# Mutating a minibinder against an XRE family transcriptional regulator from Bacillota

Target sequence (possibly a single domain of the protein): MRLPLHLKWSGPREYDLDDPADRRRVYEIVLREGRSEDVRTYIDPGQLLTMWKELVLPANVRAAWRDYFVLKRGIDPEAPRGGV

Starting binder: DAKTEIKSYLIIFELLLDDMKEESDDSVAKKIYKKYKKKKKKINKKANSDDVNPEVIVNQLKIDIYKLVKEIREVRKRKNERKKRKKKN

The two are predicted to dock like this:
Amino acid sequence: MRLPLHLKWSGPREYDLDDPADRRRVYEIVLREGRSEDVRTYIDPGQLLTMWKELVLPANVRAAWRDYFVLKRGIDPEAPRGGV
Amino acid sequence: DAKTEIKSYLIIFELLLDDMKEESDDSVAKKIYKKYKKKKKKINKKANSDDVNPEVIVNQLKIDIYKLVKEIREVRKRKNERKKRKKKN
């Protein structure tokens, strides 16, 4: 897939979403630079949760989206997995 | 960097407004949607101004986002309770 210029104005804009590394790169770009319609278009909440700990994001961006998940879904993507 | 944080919270706010808009067939939900749409518009104007401390903007966004999530949950809870009562009756 090819990202629009408002998301990526320089360098490669074509990504294969079936490639996990490319999918992570797209998610990082959209969460950092995207508009609400970009998030709705490119971000699947379930996929975001599965890859969350592998995403490289600025600390403030990461914190804001963590708040969103906790508030909306009741799931803390930073929480350790497994039981007590 | 507060500007990046503001952008992220504004996007989150708009996503939550979309969630409330889905409930706008209910008159109470429609009023809440319009209220928070105005709140987001005002905060966005302040964020584009150099006169307001970005930390104040972030704190206001967090407060409004939290309240909006609560409003969405309350509307959905009330709508579900009405559906249960209609099926029972």
């Amino acid at each position: 897939m090819r990202l629009p210029l408002h998301l990526k104005w320089s360098g490669p804009r074509e990504y294969d979403l079936d490639d996990p590394a490319d999918r992570r790169r797209v998610y990082e770009i959209v969460l950092r630079e995207g508009r609400s319609e970009d998030v709705r278009t490119y971000i699947d909440p379930g996929q975001l949760l599965t890859m969350w700990k592998e995403l490289v994001l600025p600390a403030n961006v990461r914190a804001a989206w963590r708040d969103y998940f906790v508030l909306k879904r009741g799931i803390d993507p930073e929480a350790p997995r497994g039981g007590v | 960097d507060a500007k990046t944080e503001i952008k992220s919270y504004l996007i989150i706010f708009e996503l939550l407004l979309d969630d409330m808009k889905e409930e706008s067939d209910d008159s109470v939900a429609k009023k809440i949607y319009k209220k928070y749409k105005k709140k987001k518009k005002k905060i966005n104007k302040k964020a584009n101004s150099d006169d307001v401390n970005p930390e104040v903007i972030v704190n206001q966004l967090k407060i409004d986002i939290y309240k909006l999530v609560k409003e969405i949950r309350e509307v959905r809870k009330r709508k579900n309770e009405r559906k249960k009562r209609k099926k029972k009756n």

All structures here are computed, so read every effect on binding as a prediction rather than a measurement.

## Variant 1: Ile12Ala and Asp18Asn

What do the binder mutations Ile12Ala and Asp18Asn do to affinity for the target?

Prediction: They lower it. The starting design remains the reference, the best design so far, on which each new variant is built.

In the binder's first helix, Ile12 rests against the target's Ala64, Trp65 and Tyr68, while the smaller alanine reaches only Tyr68. Neutral Asn18 gives up the salt bridge to the target's Arg40. Either loss could explain the result.

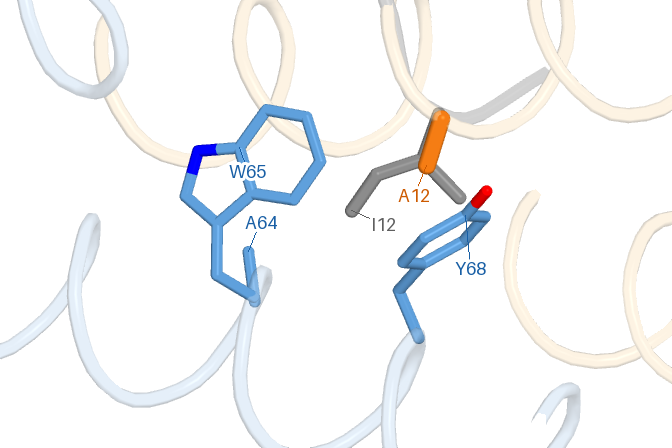
Ile12Ala beside Ala64, Trp65 and Tyr68, with the old side chain gray, the new one orange and target residues blue. Dashes in these pictures mark polar contacts in a single prediction; the text counts only contacts that most of the models share.

## Variant 2: Glu5Asp and Tyr9His

Could Glu5Asp and Tyr9His cost the binder some of its grip?

Prediction: Yes, the grip loosens, and neither mutation is kept.

Both shorten side chains in the first helix. Glu5 lies against the target's Asn60, which aspartate only grazes. Tyr9 covers the target's Ala64 and hydrogen-bonds to its Asp67, whereas histidine loses that bond and hardly meets Ala64. Reach probably matters at one or both positions.

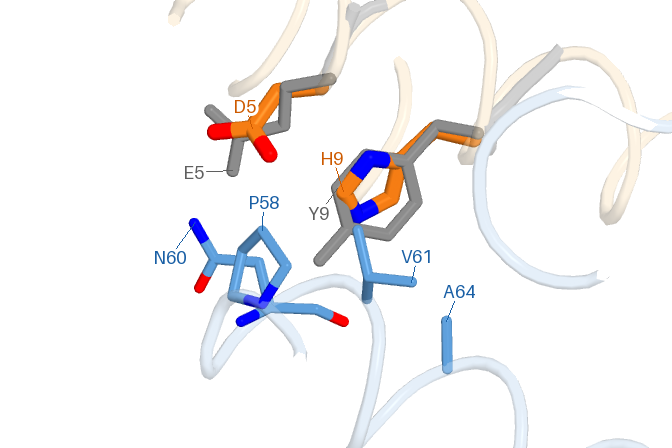
Tyr9His and Glu5Asp near the target's Pro58, Asn60, Val61 and Ala64, with the old binder laid onto the new pose.

## Variant 3: Asp1Tyr and Leu15Ala

Do Asp1Tyr and Leu15Ala make the binder stick better?

Prediction: No, they make binding far worse, and the reference stands.

The variant has no reliable bound position, so only the old contacts offer clues. Asp1, at the binder's tip, hydrogen-bonds through its backbone to the target's Asn60. Leu15, in the first helix, nestles among the target's Ser36, Val39, Arg40, Trp65 and Tyr68. Alanine would leave much of that space empty, making it the likelier cause, though it is not tested alone.

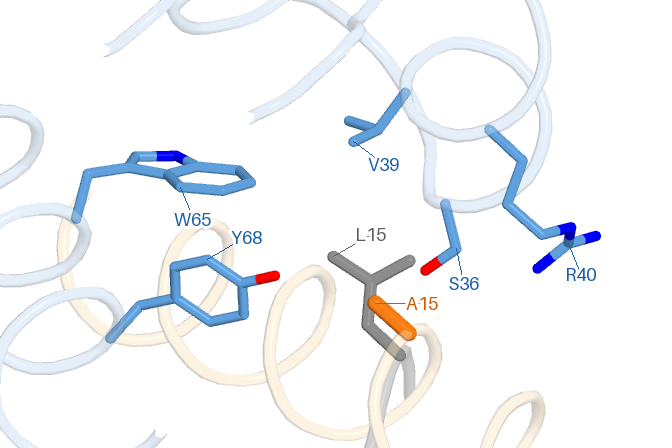
Leu15Ala among the target's Ser36, Val39, Arg40, Trp65 and Tyr68.

## Variant 4: Leu15Arg and Lys62Asp

Is the variant with Leu15Arg and Lys62Asp an improvement or a regression in binding?

Prediction: A large regression, and both mutations are discarded.

Again, the binder cannot be placed with confidence. Arginine would bring a positive charge into leucine's largely nonpolar site, next to the target's Arg40. Lys62, in the binder's third helix, only brushes the target's Asp67, but an aspartate there could repel it. The extensive contacts of position 15 make it the stronger suspect.

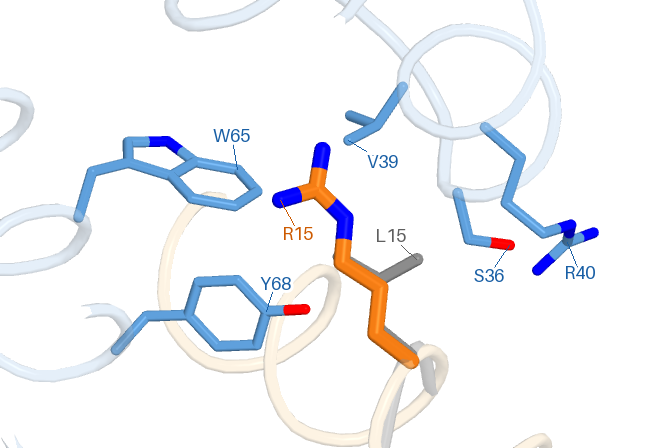
Leu15Arg laid onto the earlier design's pose, with the target's Ser36, Val39, Arg40, Trp65 and Tyr68.

## Variant 5: Glu5Gln

Does Glu5Gln help the binder hold the target?

Prediction: No, binding stays about the same, so the reference is unchanged.

Glutamine keeps glutamate's length without its charge and still leans on the target's Asn60, suggesting that this contact needs no negative charge. The binder's Leu15 loses touch with the target's Tyr68 at no evident cost.

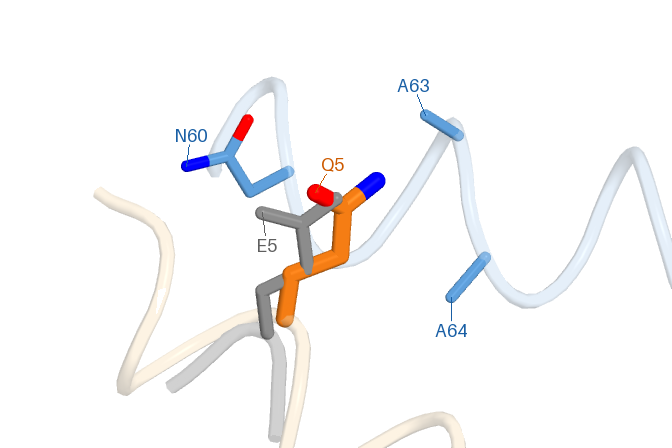
Glu5Gln near the target's Asn60, Ala63 and Ala64.

## Variant 6: Tyr66Arg

What does Tyr66Arg do to the binder's affinity?

Prediction: Nothing meaningful. Affinity holds steady, and the reference keeps its tyrosine.

This third-helix position sits against the target's Leu71 with either residue. The carbon stem of arginine can plausibly stand in for the aromatic ring. Elsewhere, the binder's Leu15 slips away from the target's Arg40.

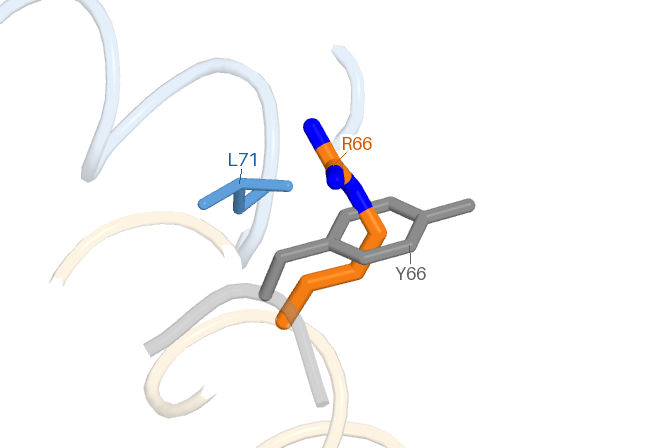
Tyr66Arg beside the target's Leu71.

## Variant 7: Ile12Met and Arg73Phe

Could Ile12Met and Arg73Phe weaken the binder's grip?

Prediction: Yes, it weakens, and both are set aside.

Methionine retains isoleucine's contacts with the target's Ala64, Trp65 and Tyr68. In the third helix, Arg73 donates a hydrogen bond to the backbone of the target's Leu71. Phenylalanine cannot, and it only skims Leu71 and Lys72. That bond is the visible loss, although methionine's greater flexibility may also carry a cost.

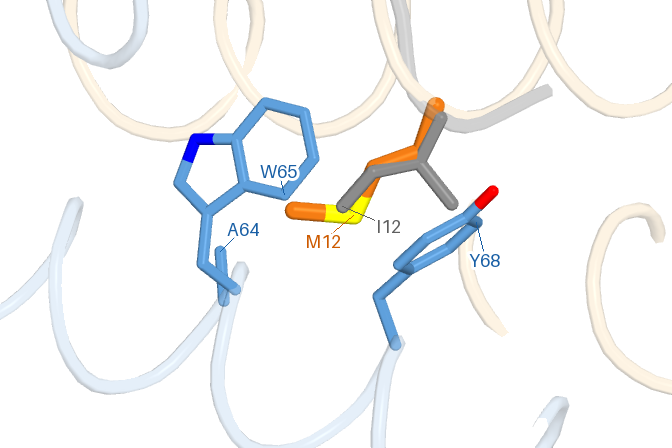
Ile12Met against the target's Ala64, Trp65 and Tyr68.

## Variant 8: Glu5Gln and Tyr66Arg

Do Glu5Gln and Tyr66Arg together make the binder stick better?

Prediction: Yes, they improve binding. This variant becomes the reference, and both carry forward.

Gln5 still lies against the target's Asn60 and now also hydrogen-bonds to its backbone, which an amide can do as a donor. Arg66 keeps the contact with the target's Leu71, and the binder's Tyr9 settles against the target's Asp67. Neither mutation helps appreciably alone, so the gain belongs to the pair. The contacts do not show why both are needed.

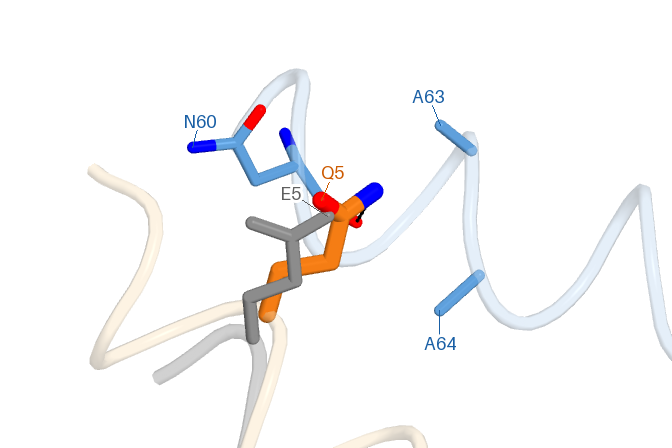
Glu5Gln with the target's Asn60, Ala63 and Ala64.

## Variant 9: Gln5Glu and Lys62Arg

Are Gln5Glu and Lys62Arg a step forward or back from the reference?

Prediction: A step back in binding, so Gln5 and Lys62 stay.

Glutamate still touches the target's Asn60 but loses the hydrogen bond to its backbone. Arg62 forms a salt bridge with the target's Asp67, which lysine hardly reaches. Undoing half of the previous pair may outweigh this, and a new salt bridge evidently does not guarantee a better design.

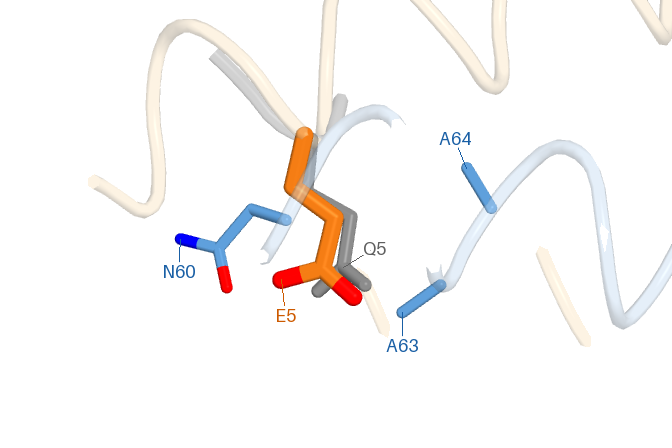
Gln5Glu next to the target's Asn60, Ala63 and Ala64.

## Variant 10: Thr4Asp and Glu14Arg

Do Thr4Asp and Glu14Arg strengthen binding?

Prediction: No, the binder binds worse, and the reference holds.

In the first helix, Thr4 grazes the target's Val61, whereas Asp4 presses against its Asn60. Position 14 meets the target's Ser36 before and after, but arginine adds positive charge near the target's Arg35, which may be unfavorable. The binder also loses Gln5's bond to Asn60 and Ile11's contact with Arg35. Neither mutation can be singled out.

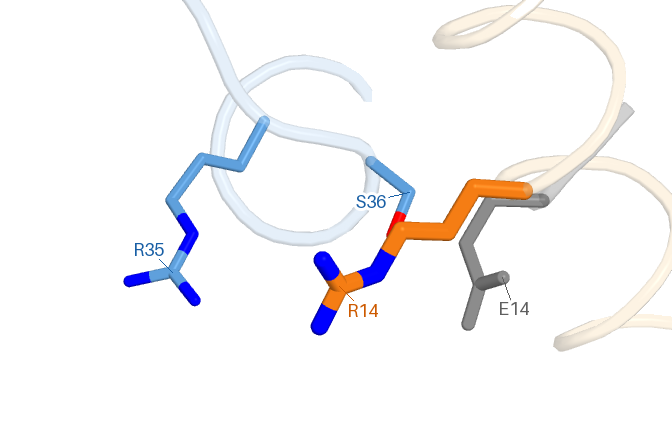
Glu14Arg near the target's Arg35 and Ser36.

## Variant 11: Ala2Tyr and Ile11Gln

What do Ala2Tyr and Ile11Gln do to affinity?

Prediction: They lower it, and neither is retained.

Position 2, at the start of the first helix, scarcely meets the target's Asn60 with either residue. Farther along, Ile11 lies against the target's Arg35, Ser36 and Trp65. Glutamine keeps only Trp65 and adds a hydrogen bond to the backbone of the target's Gly34, perhaps a poor trade for nonpolar packing. The binder's Gln5 also loses its bond to Asn60.

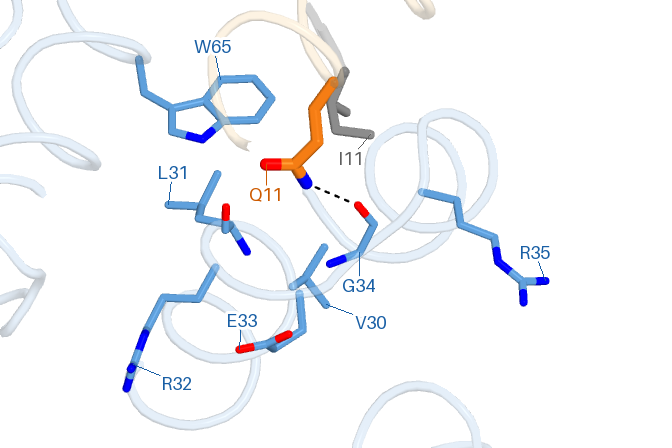
Ile11Gln beside the target's Val30 to Arg35 and Trp65.

## Variant 12: Leu15Phe and Lys62Met

Could Leu15Phe and Lys62Met cost the binder some grip?

Prediction: Yes, the grip loosens, leaving the reference in place.

Phenylalanine keeps leucine's packing with the target's Ser36, Val39, Arg40 and Trp65, but loses Tyr68 and a backbone hydrogen bond with Arg40. Met62, like lysine, is only marginally in touch with the target's Asp67. The binder's Lys7 and Glu14 gain hydrogen bonds while Gln5 loses its own, suggesting that the bulky ring shifts the helix.

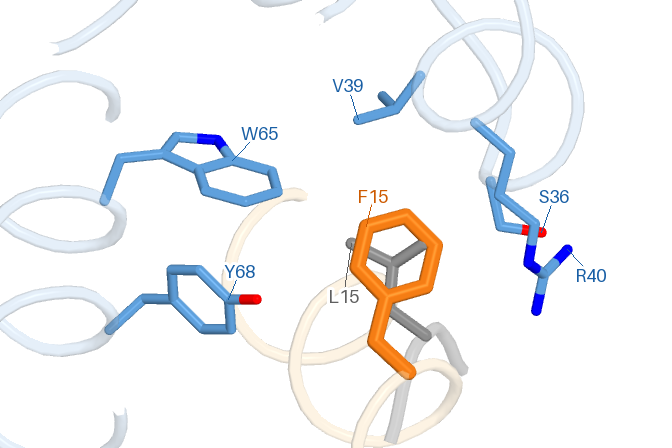
Leu15Phe amid the target's Ser36, Val39, Arg40, Trp65 and Tyr68.

## Variant 13: Ile11Val

Does Ile11Val make the binder stick better?

Prediction: Yes, it improves binding, and Val11 joins the new reference.

Valine is branched and nonpolar like isoleucine, but one carbon smaller. It keeps the contact with the target's Trp65 and loses those with Arg35 and Ser36. The contacts do not explain the gain, though a compact side chain may let the helix sit more comfortably.

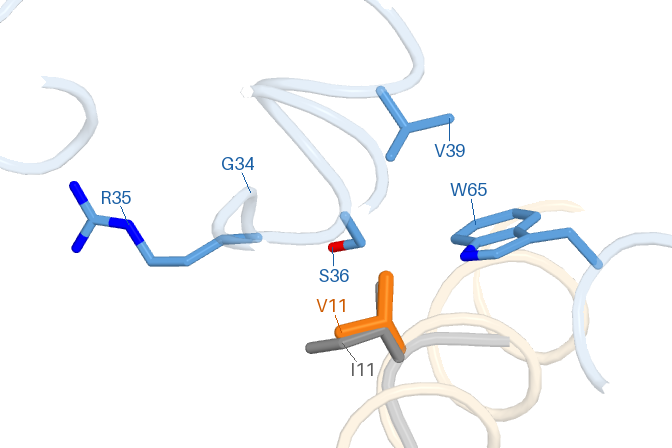
Ile11Val near the target's Gly34, Arg35, Ser36, Val39 and Trp65.

## Variant 14: Asp1Leu and Arg66Glu

Is the variant with Asp1Leu and Arg66Glu an improvement or a regression?

Prediction: A regression in binding, and both are dropped.

Leu1 preserves the binder's backbone hydrogen bond to the target's Asn60, and Glu66 still rests on the target's Leu71. However, the binder's Gln5 loses its bond to Asn60. Reversing the charge at position 66 or putting a greasy residue at the tip could be responsible, and the contacts cannot decide between them.

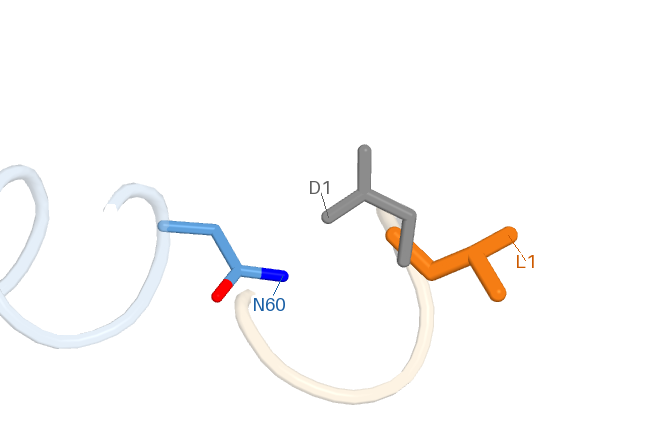
Asp1Leu beside the target's Asn60.

## Variant 15: Asp1Ser and Glu14Gln

Do Asp1Ser and Glu14Gln help the binder hold on?

Prediction: Yes, binding goes up, and both enter the new reference.

Ser1 maintains the backbone hydrogen bond to the target's Asn60. Gln14 lies against the target's Ser36 as glutamate does, and the binder's Val11 now reaches Ser36 too. Each mutation replaces a negative charge with a neutral polar group, which may be easier to shield from water on binding. Their separate contributions are unknown.

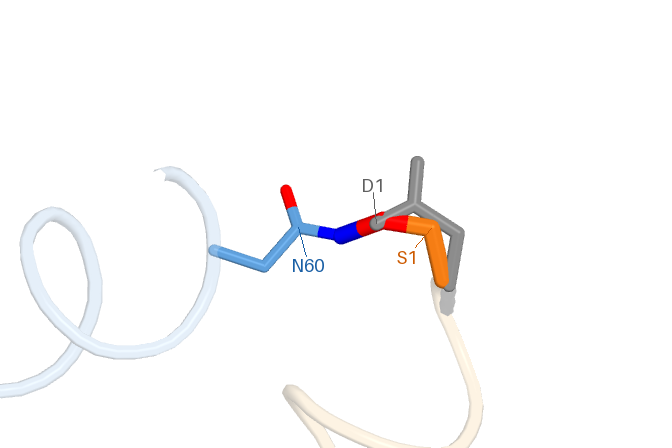
Asp1Ser next to the target's Asn60.

## Variant 16: Ile12Ala

What does Ile12Ala alone do to affinity?

Prediction: It lowers it, so the reference keeps Ile12.

As in variant 1, alanine loses the target's Ala64 and Trp65 and retains only Tyr68. The binder's Gln5 also loses its bond to the target's Asn60. This time the mutation is isolated, supporting the inference that this hydrophobic patch needs a substantial nonpolar side chain.

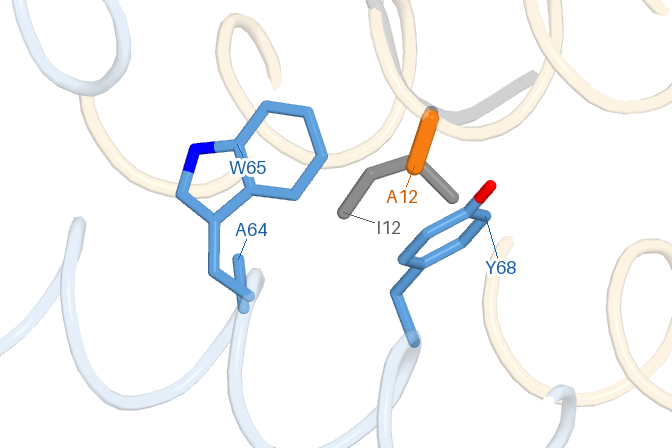
Ile12Ala facing the target's Ala64, Trp65 and Tyr68.

## Variant 17: Lys46Glu and Ser49Gly

Could Lys46Glu and Ser49Gly loosen the binder's grip?

Prediction: No, the grip stays much as before, and so does the reference.

Both positions lie in the binder's second helix and make no lasting contact with the target, before or after. That probably explains why a charge reversal and a more flexible backbone matter so little.

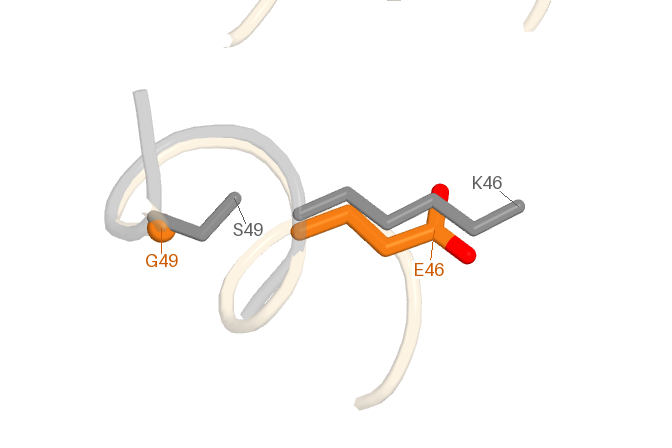
Lys46Glu and Ser49Gly, with no target residue close enough to draw.

## Variant 18: Ala2Leu

Does Ala2Leu make the binder stick better?

Prediction: No, binding stays roughly where it is, and the mutation is not adopted.

Leucine, like alanine, only brushes the target's Asn60, so its extra bulk finds little use. The binder's Gln5 loses its hydrogen bond to Asn60 without a clear penalty, which cautions against blaming that bond alone for earlier losses.

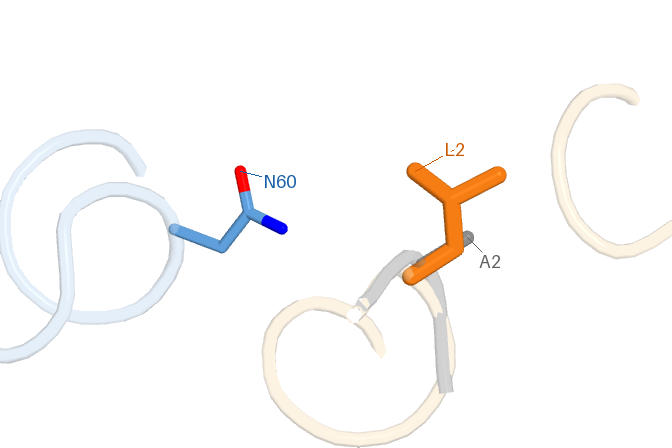
Ala2Leu near the target's Asn60.

## The final design

The best design is variant 15, carrying Asp1Ser, Glu5Gln, Ile11Val, Glu14Gln and Tyr66Arg. It is predicted to bind far better than the starting design, and its interface is modeled with confidence.

Final binder: SAKTQIKSYLVIFQLLLDDMKEESDDSVAKKIYKKYKKKKKKINKKANSDDVNPEVIVNQLKIDIRKLVKEIREVRKRKNERKKRKKKN

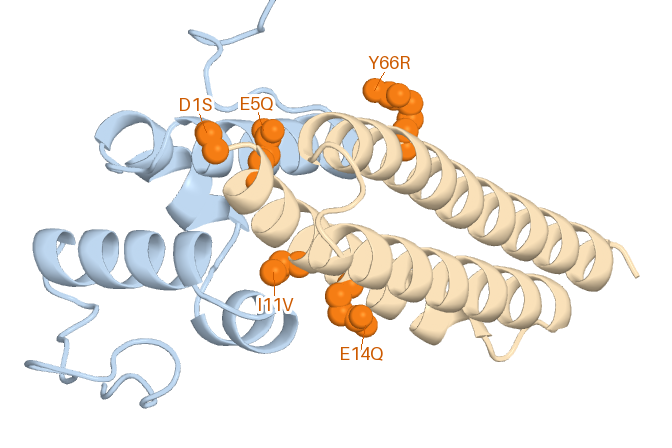
The whole final complex, with the target pale blue, the binder pale orange and the side chains that differ from the start as orange spheres.

## What this target wants from a binder

The predictions favor a well-fitted nonpolar core on the binder's first helix. This means leucine at 15 against the target's Val39, Arg40 and Trp65, isoleucine at 12 against Ala64, Trp65 and Tyr68, and compact valine at 11 beside Trp65. The binder's Leu16, never varied, also covers Tyr68.

Around that core, they favor neutral polar residues: Ser1 and Gln5 at the target's Asn60, and Gln14 at its Ser36. These gains come in pairs, Ser1 with Gln14 and Gln5 with Arg66, although Arg66 is not among the final model's clear contacts.

The best design also keeps the binder's Tyr9 bonded to the target's Asp67, and its Val69 and Arg73 at the target's Leu71. Salt bridges join the binder's Lys7, Asp18 and Asp19 to the target's Glu33, Arg40 and Lys72, respectively. None of these is tested alone.

The clearest thing to avoid is shrinking position 12 to alanine. Paired mutations also argue against a tiny, charged or aromatic residue at 15, glutamine at 11, shorter side chains at 5 and 9, and arginine at 14. Changes at binder positions 2, 46 and 49 offer no predicted gain.